The target is a nitroreductase family deazaflavin-dependent oxidoreductase from an unclassified Streptomyces.

Target sequence: MADTKRKPGTPGAFSRWMQKKMNDRMIRKVRNGKAQFMGMEVLLLNTVGKRSGQPRVTPVAWFGDGNDAWLSIASGGGTQHPDWYTNLMANPERATVELPGRGAVKIKPHRLDGAEREEAWKLISTLQPRIAKYQSKSEREYPIVKLTPQ

Starting minibinder: MSEEFRRFRALLSKVANDPEKYAGELDRAFRENPEYIDMLKEILGAEVYAEALEKLKGAGFSTAEALRVIAVTMHAALKQTFREAQGFDPD

Here is the predicted structure of the unmutated complex.
């Protein structure tokens, strides 16, 4: 059988391979104490997939409010909430976080509302001003989740 | 983040949006700015960079074509990861 080979394009198998390799590298860097990604502080959020039940590790930006907690905003995912938020809220008891130089820390997620959300929004949008522009273009109000160590 | 890194990312964004118009500019940038190759290696890691180059050259891409594919693919992967982590495009 003749092997008719075309040069790979940008999408497809090569892109998926590279995304996986870059995610694996980021996870390793956080575990080794290097938790900056493009000007953001990130943690690793460990969840189980809502549908698959399989473990998921997601680098997620976080913000501190001066308390023993991590704030994250579920702004990705277009018109739907990002998978990490959906997975987290579906099985919150299965969730942990990892920060530089720490093992897994069990957390309790709390989606903020009312005045508490308003204060978190002010903090986040001050530290990352572009988030306000993204929110203004979105029909979906981004959830803000407070992650508290248990 | 250095000014050179911001310029490199801006160029990658142009290439991603209009590859026919800007591919030559990216090729020239790699020839004239060896630090852009160092940036690829830093972002991807030297081992991933080398493996990506080997895969593309084994598939028949020239070195210049391979660097272009690597850079544009890396740019797209960074945008996807950044959007998942924070929910807006990086500048």
């Amino acid at each position: 059988m003749a092997d008719t080979k075309r040069k790979p394009g940008t999408p497809g198998a090569f892109s998926r391979w590279m995304q996986k390799k870059m995610n694996d590298r980021m996870i390793r860097k956080v575990r080794n104490g290097k938790a900056q990604f493009m000007g953001m502080e990130v943690l690793l959020l460990n969840t189980v997939g809502k549908r698959s039940g399989q473990p998921r590790v997601t680098p997620v930006a976080w913000f501190g409010d001066g308390n023993d907690a991590w704030l994250s905003i579920a702004s990705g995912g277009g018109t739907q909430h990002p998978d990490w938020y959906t997975n987290l809220m579906a099985n919150p008891e299965r969730a942990t976080v990892e920060l530089p130089g720490r093992g897994a820390v069990k957390i309790k997620p709390h989606r903020l509302d009312g005045a508490e959300r308003e204060e978190a929004w002010k903090l986040i949008s001050t530290l990352q001003p572009r988030i306000a522009k993204y929110q203004s273009k979105s029909e979906r109000e981004y959830p803000i989740v407070k992650l508290t160590p248990q | 983040m250095s000014e050179e890194f911001r310029r490199f990312r801006a160029l990658l964004s142009k290439v991603a949006n209009d590859p026919e118009k800007y591919a030559g500019e990216l090729d020239r940038a790699f020839r004239e700015n060896p630090e852009y190759i160092d940036m690829l290696k830093e972002i991807l890691g030297a081992e991933v960079y080398a493996e990506a180059l080997e895969k593309l050259k084994g598939a028949g891409f020239s070195t210049a074509e391979a660097l272009r594919v690597i850079a544009v693919t890396m740019h797209a992967a960074l945008k996807q990861t950044f959007r998942e982590a924070q929910g807006f495009d990086p500048d």

Every structure and binding effect here is inferred by computation, not observed in an experiment.

We begin with two mutations in the binder, Ala52Met and Ile70Phe. Predicted engagement of the target wanes sharply. In the starting design, Ala52, on helix 4, rests against the target's Phe14 and Trp17, while Ile70, on helix 5, only grazes Phe14 and Met18. With both enlarged, no reliable bound arrangement emerges. Crowding is a reasonable guess, but we cannot say which mutation is responsible. The starting design remains the parent, the best design so far and the one we build on.

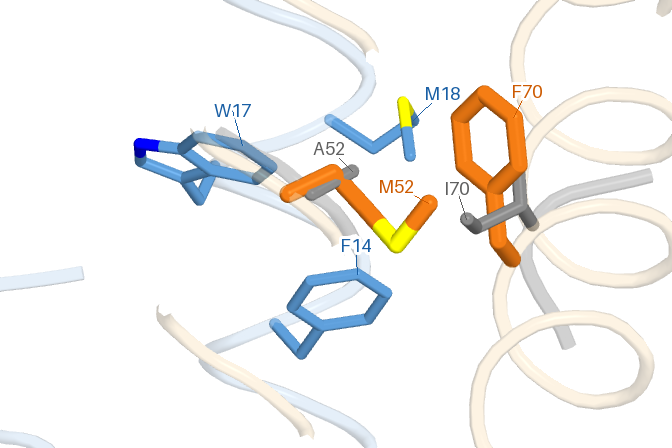
Ala52Met and Ile70Phe by the target's Phe14, Trp17 and Met18, with old side chains in gray, new ones in orange and target residues in blue. In every panel, a dashed line is a polar contact in that particular model; the text follows the consensus of the predictions, so the two can differ.

Now take Leu44Ile, Ala52Glu and Gln86Met together. Binding-wise, this variant is predicted to be impaired. Ile44, on helix 3, still meets the target's Met18 and Met22. Met86, on helix 5, keeps the target's Met40 and reaches Ala61, but gives up the packing and hydrogen bond that glutamine made with Gln128. Glu52 puts a larger, charged side chain against the target's Phe14 and Trp17, and the binder's Glu51 and Lys55 come away from Trp17. An acid probably suits those aromatic rings poorly, though any of the mutations could contribute. We keep the parent.

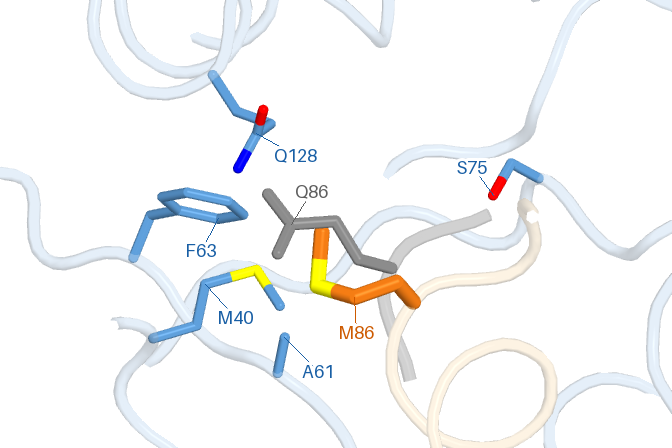
Gln86Met among the target's Met40, Ala61, Phe63, Ser75 and Gln128.

The next variant is built from the parent with Val48Ile, Thr81Leu and Phe82Tyr. It is the stronger predicted binder. On helix 5, Thr81 was hydrogen bonded to the target's Gln19 and Asn23. Leucine gives up those bonds and lies against Met22, Asn23, Met26 and Phe37, a largely oily patch that plausibly prefers a hydrocarbon side chain. Tyr82 keeps phenylalanine's partners on the target, Phe37, Met38 and Met40. On helix 4, Ile48 holds on to the target's Lys21 and trades Trp17 for Arg25, while the binder's Glu51 gains a salt bridge to Lys21. The credit belongs to the set, and all three mutations go into the new parent.

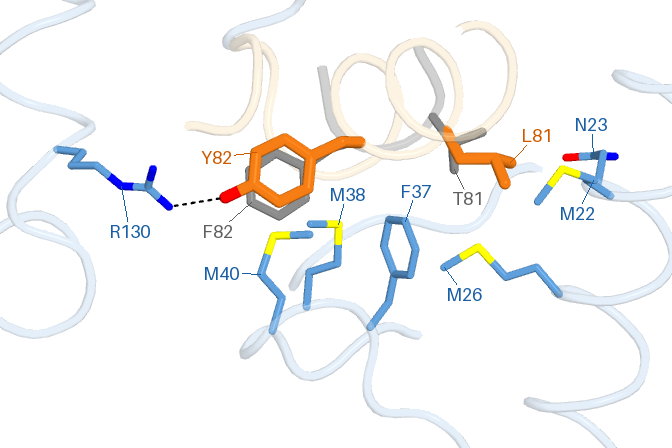
Thr81Leu and Phe82Tyr with the target's Met22, Asn23, Met26, Phe37, Met38 and Met40.

What about Val69Ile, on helix 5? Modelled engagement persists essentially unchanged. Valine already leans on the target's Phe14, and isoleucine does the same, so the extra carbon finds no new partner. The binder's Glu65 loses its salt bridge to the target's Lys7 and small contacts shift elsewhere, with no net effect. Valine stays.

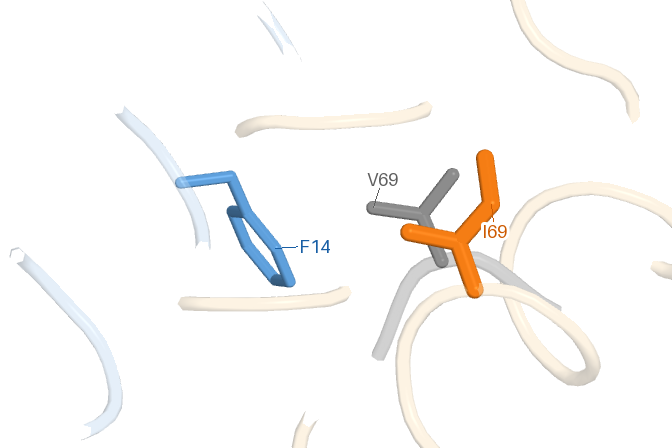
Val69Ile beside the target's Phe14.

Then comes Phe61Ala, in the binder loop leading into helix 5. In the prediction, binding is about the same. The phenylalanine ring lay against the target's Lys7 and Thr10, whereas alanine makes no lasting contact, and the Glu65 salt bridge goes again. Removing a whole ring at no clear cost suggests that this loop near the target's amino terminus contributes little. The parent keeps Phe61.

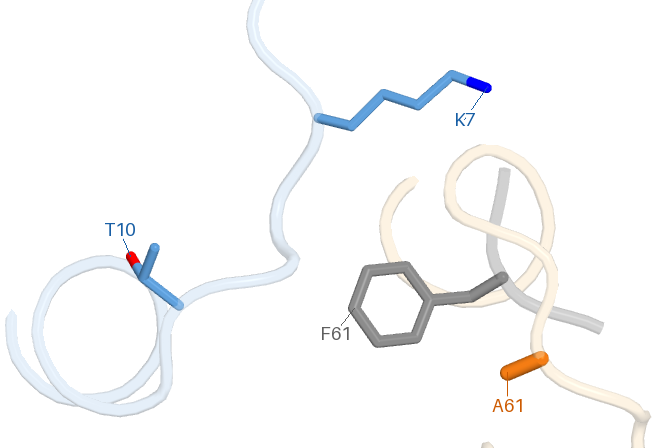
Phe61Ala near the target's Lys7 and Thr10.

We go back to the parent and make Val69Phe. Toward the target, it is computed to be neither stronger nor weaker. The ring keeps valine's contact with the target's Phe14 and extends to Pro11, while the salt bridge to Lys7 is once more absent. Position 69 seems to accept hydrophobic side chains of quite different sizes without rewarding the larger ones, and we leave it alone.

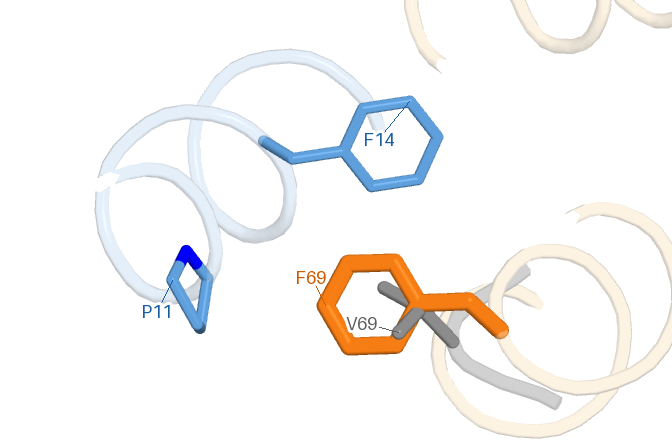
Val69Phe with the target's Pro11 and Phe14.

Further along helix 5, we try Gln80Arg. Predicted engagement intensifies. In the parent, Gln80 has no persistent partner, but arginine lies against the target's Gln19. Notice that this is packing, with no salt bridge involved. Arginine's long side chain may cover the edge of the interface while leaving its charge in water. The binder's Phe61 and Glu65 both let go of the target's Lys7, which again suggests that those contacts are dispensable. Arg80 is carried forward.

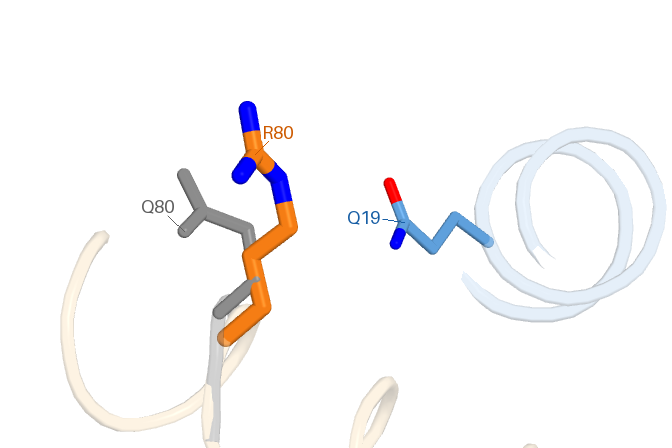
Gln80Arg beside the target's Gln19.

Next is Ala59Leu, on helix 4. As far as binding goes, the variant is predicted to be unchanged. Alanine has no regular contact here, and leucine merely brushes the target's Pro11. A hydrophobic side chain helps mainly when it is buried, and this one probably sits too far out. We stay with the parent.

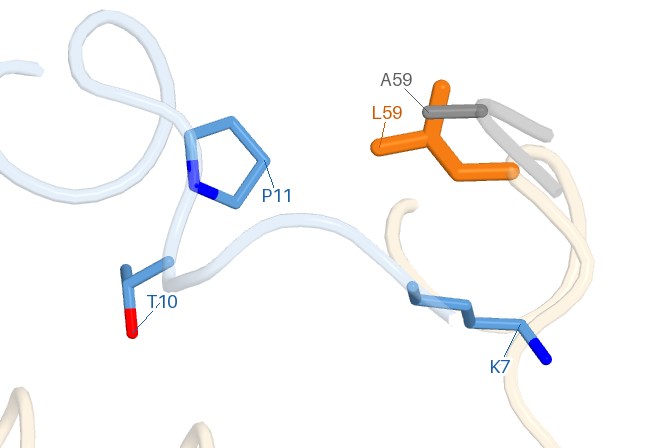
Ala59Leu near the target's Lys7, Thr10 and Pro11.

From that same parent we make Leu81Val. This one is the weaker predicted binder. Valine still touches the target's Met22 and Asn23, and it meets Met26, but it loses Phe37. The binder's Leu78 also leaves Phe37, and its Pro90 and Asp91 lose their packing against the target's Met38 and Arg130. Both side chains are hydrophobic, so the difference is probably one of shape: valine is shorter, branches close to the backbone and is less comfortable in a helix. Leucine is retained.

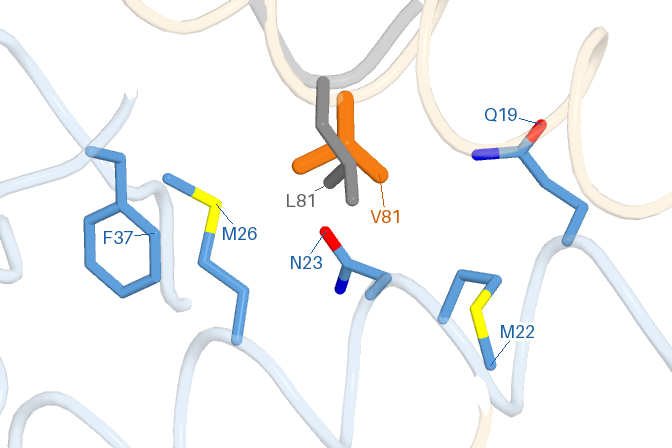
Leu81Val among the target's Gln19, Met22, Asn23, Met26 and Phe37.

Now we pair Ile43Thr with Gln86Leu. Engagement, as modelled, grows stronger. Residue 43, on helix 3, hydrogen bonds to the target's Arg25 through its backbone, before and after. Leu86 preserves glutamine's backbone bond to the target's Ser75 and its packing with Met40 and Gln128, and adds Ala61. Nearby, the binder's Leu78 picks up the target's Met38, and Ala85 picks up Met40. Leucine may fit this partly nonpolar site more snugly, although the two mutations are not tested apart. Both enter the parent.

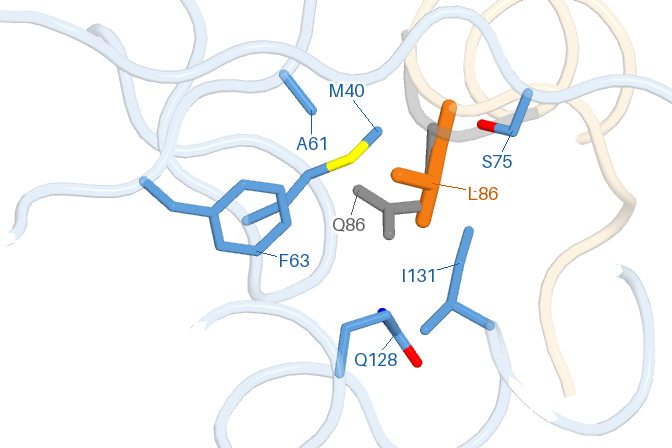
Gln86Leu among the target's Met40, Ala61, Phe63, Ser75, Gln128 and Ile131.

Consider Glu42Trp with Ala52Leu. Binding is predicted to be severely impaired. Trp42, on helix 3, keeps the backbone bond to the target's Arg25 and adds no packing. Leu52 reaches beyond the target's Phe14 and Trp17 to Met18, but the binder shifts its position. Its Ile48 leaves Arg25, Lys55 leaves Trp17, and Glu51 loses the salt bridge to Lys21. Every variant so far that enlarges Ala52 has fared worse, which suggests a tight space, though each also carries other changes. Neither mutation is kept.

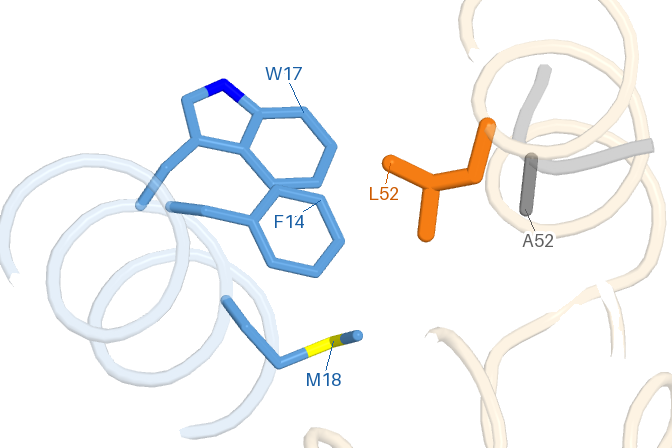
Ala52Leu against the target's Phe14, Trp17 and Met18.

Starting again from the parent, we introduce Ala77Asn on helix 5. It is expected to bind neither more nor less strongly. Asparagine keeps alanine's packing with the target's Gln19 and Met22 and adds a hydrogen bond to the backbone of Ser15. Meanwhile, the binder's Leu78 and Leu81 lose the target's Phe37. Gains and losses may cancel, and a new hydrogen bond has to pay for the water it displaces. Alanine stays.

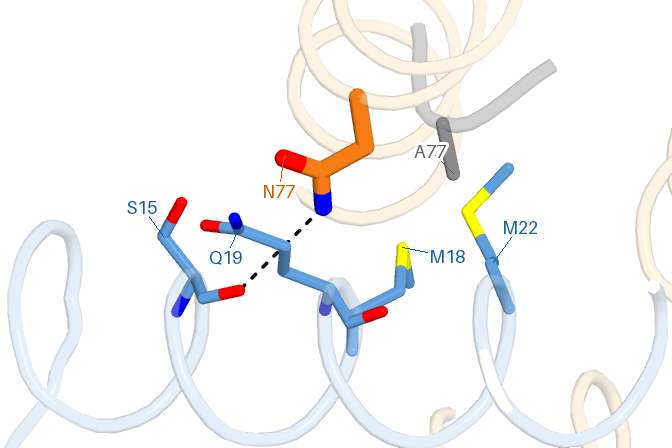
Ala77Asn with the target's Ser15, Met18, Gln19 and Met22.

We turn to Thr43Val. Predicted engagement holds steady. Valine has nearly threonine's shape, with a methyl in place of the hydroxyl, and the backbone bond to the target's Arg25 survives. So the hydroxyl appears unimportant, which hints, without proving it, that Leu86 supplied the earlier gain. The parent keeps threonine.

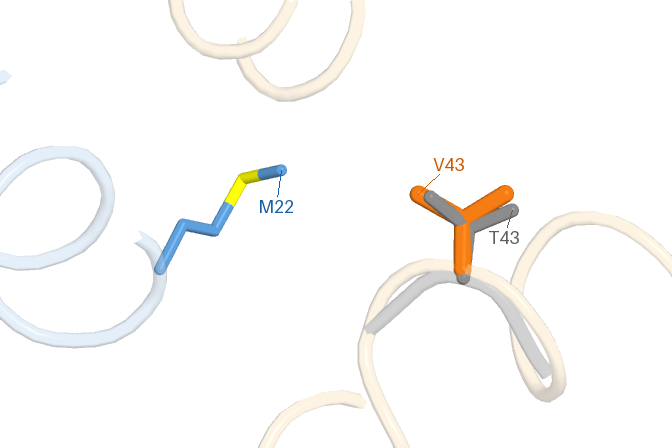
Thr43Val near the target's Met22.

One residue along, we make Leu44Gln. In binding terms, the prediction is a large impairment. Leucine nestles against the target's Met18 and Met22, and its backbone bonds to Arg25. Glutamine holds no stable contact at all. The binder moves on the target, and its Thr43 loses Arg25 as well. The likely reason is that a polar amide is a poor partner for two methionines, so helix 3 loses its anchor. Because this mutation comes alone, we can assign the loss to it. Leu44 stays.

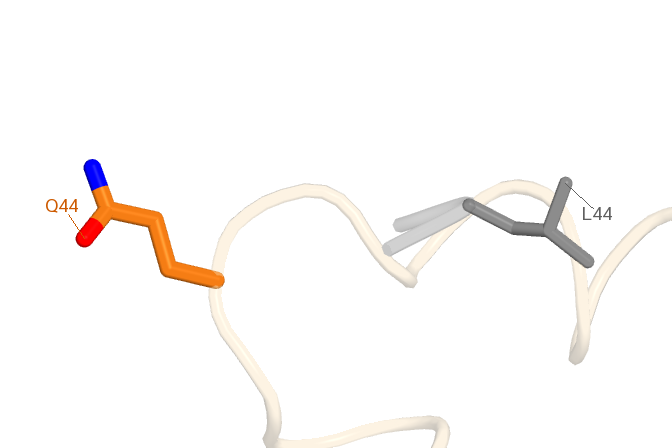
Leu44Gln, with the old binder laid onto the new pose and no target residue close enough to draw.

Here we combine Val69Ile and Ala77Asn on the parent. The computed result is neither a stronger nor a weaker binder. Ile69 rests on the target's Phe14, as valine does, and Asn77 on Gln19 and Met22, this time without the bond to Ser15. The binder's Arg80 gains a hydrogen bond to the target's Asn23, while Glu51 loses Lys21. Mutations that were neutral separately are neutral together, and we adopt neither.

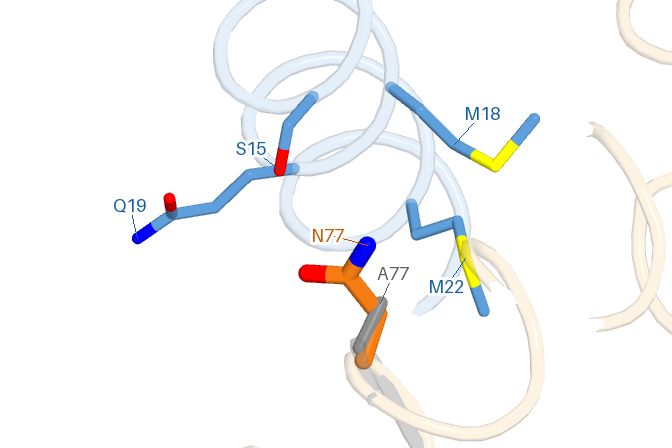
Ala77Asn, in the double variant, beside the target's Ser15, Met18, Gln19 and Met22.

Back on helix 4, we try Ile48Met. Modelled engagement stays about where it was. Isoleucine lies along the target's Lys21 and Arg25, and methionine spreads further, to Trp17 and Met22, while the binder's Glu51 loses its salt bridge. That loss, or the cost of ordering a flexible side chain, may offset the wider contact. The parent stands.

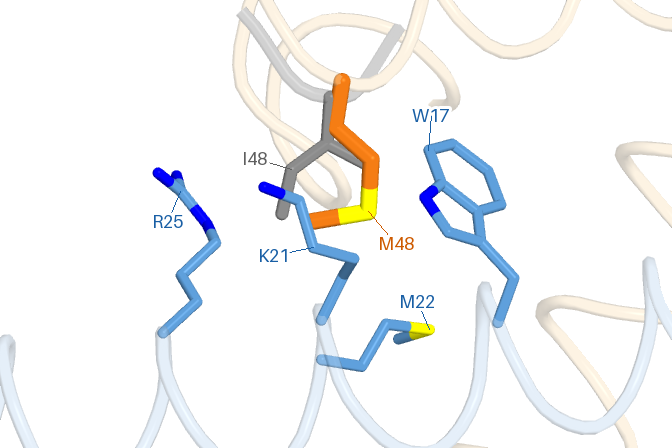
Ile48Met among the target's Trp17, Lys21, Met22 and Arg25.

We also build Ile48Leu with Ala52Ser. Binding-wise, the variant is predicted to be unchanged. Leu48 keeps the target's Lys21 and exchanges Arg25 for Trp17. Ser52 keeps Phe14 but loses Trp17, and the Glu51 salt bridge is again missing. Serine is polar but small, so its acceptance fits the idea that size matters at position 52. Neither mutation is carried forward.

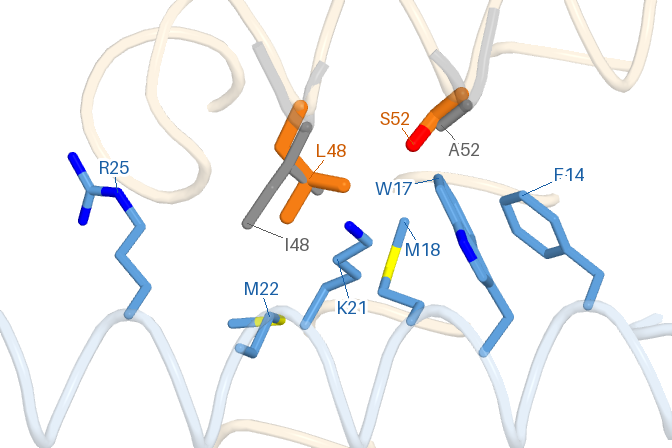
Ile48Leu and Ala52Ser with the target's Phe14, Trp17, Met18, Lys21, Met22 and Arg25.

The best design overall is therefore the parent carrying Ile43Thr, Val48Ile, Gln80Arg, Thr81Leu, Phe82Tyr and Gln86Leu. It is predicted to bind far better than the starting design, and its interface is modelled with confidence.

Final sequence: MSEEFRRFRALLSKVANDPEKYAGELDRAFRENPEYIDMLKETLGAEIYAEALEKLKGAGFSTAEALRVIAVTMHAALKRLYREALGFDPD

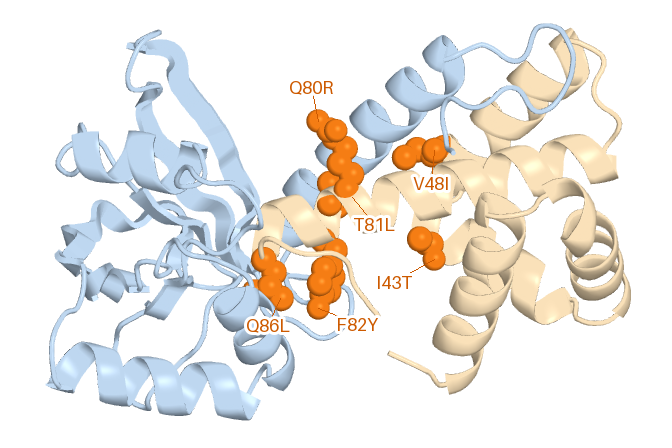
The whole final complex, with the target in pale blue, the binder in pale orange and the side chains that differ from the start as orange spheres.

So what does this target want? The predictions favor well-fitted hydrophobic side chains along its methionine-rich surface. The clearest cases are the binder's Leu44, against the target's Met18 and Met22, and Leu81, against Met22, Met26 and Phe37. They also favor arginine at binder position 80, beside the target's Gln19. Leu86, next to the target's Met40 and Ala61, and Ile48 and Tyr82 are supported only as members of improved combinations. The binder's Leu78 and Phe88 add further packing, and its backbone bonds to the target's Arg25, Ala61 and Ser75, but Leu78 and Phe88 themselves are never varied.

Binder position 52, facing the target's Phe14 and Trp17, appears to need a small residue such as alanine or serine. Positions 48 and 69 accept several hydrophobic shapes, and the changes tried at 59, 61 and 77 make little difference. The predictions argue against a polar side chain like glutamine at 44, a shorter one at 81 and, less directly, bulk at 52. They also caution against chasing every new contact: extra reach toward the target's amino-terminal loop, or an isolated hydrogen bond, brings no predicted gain here.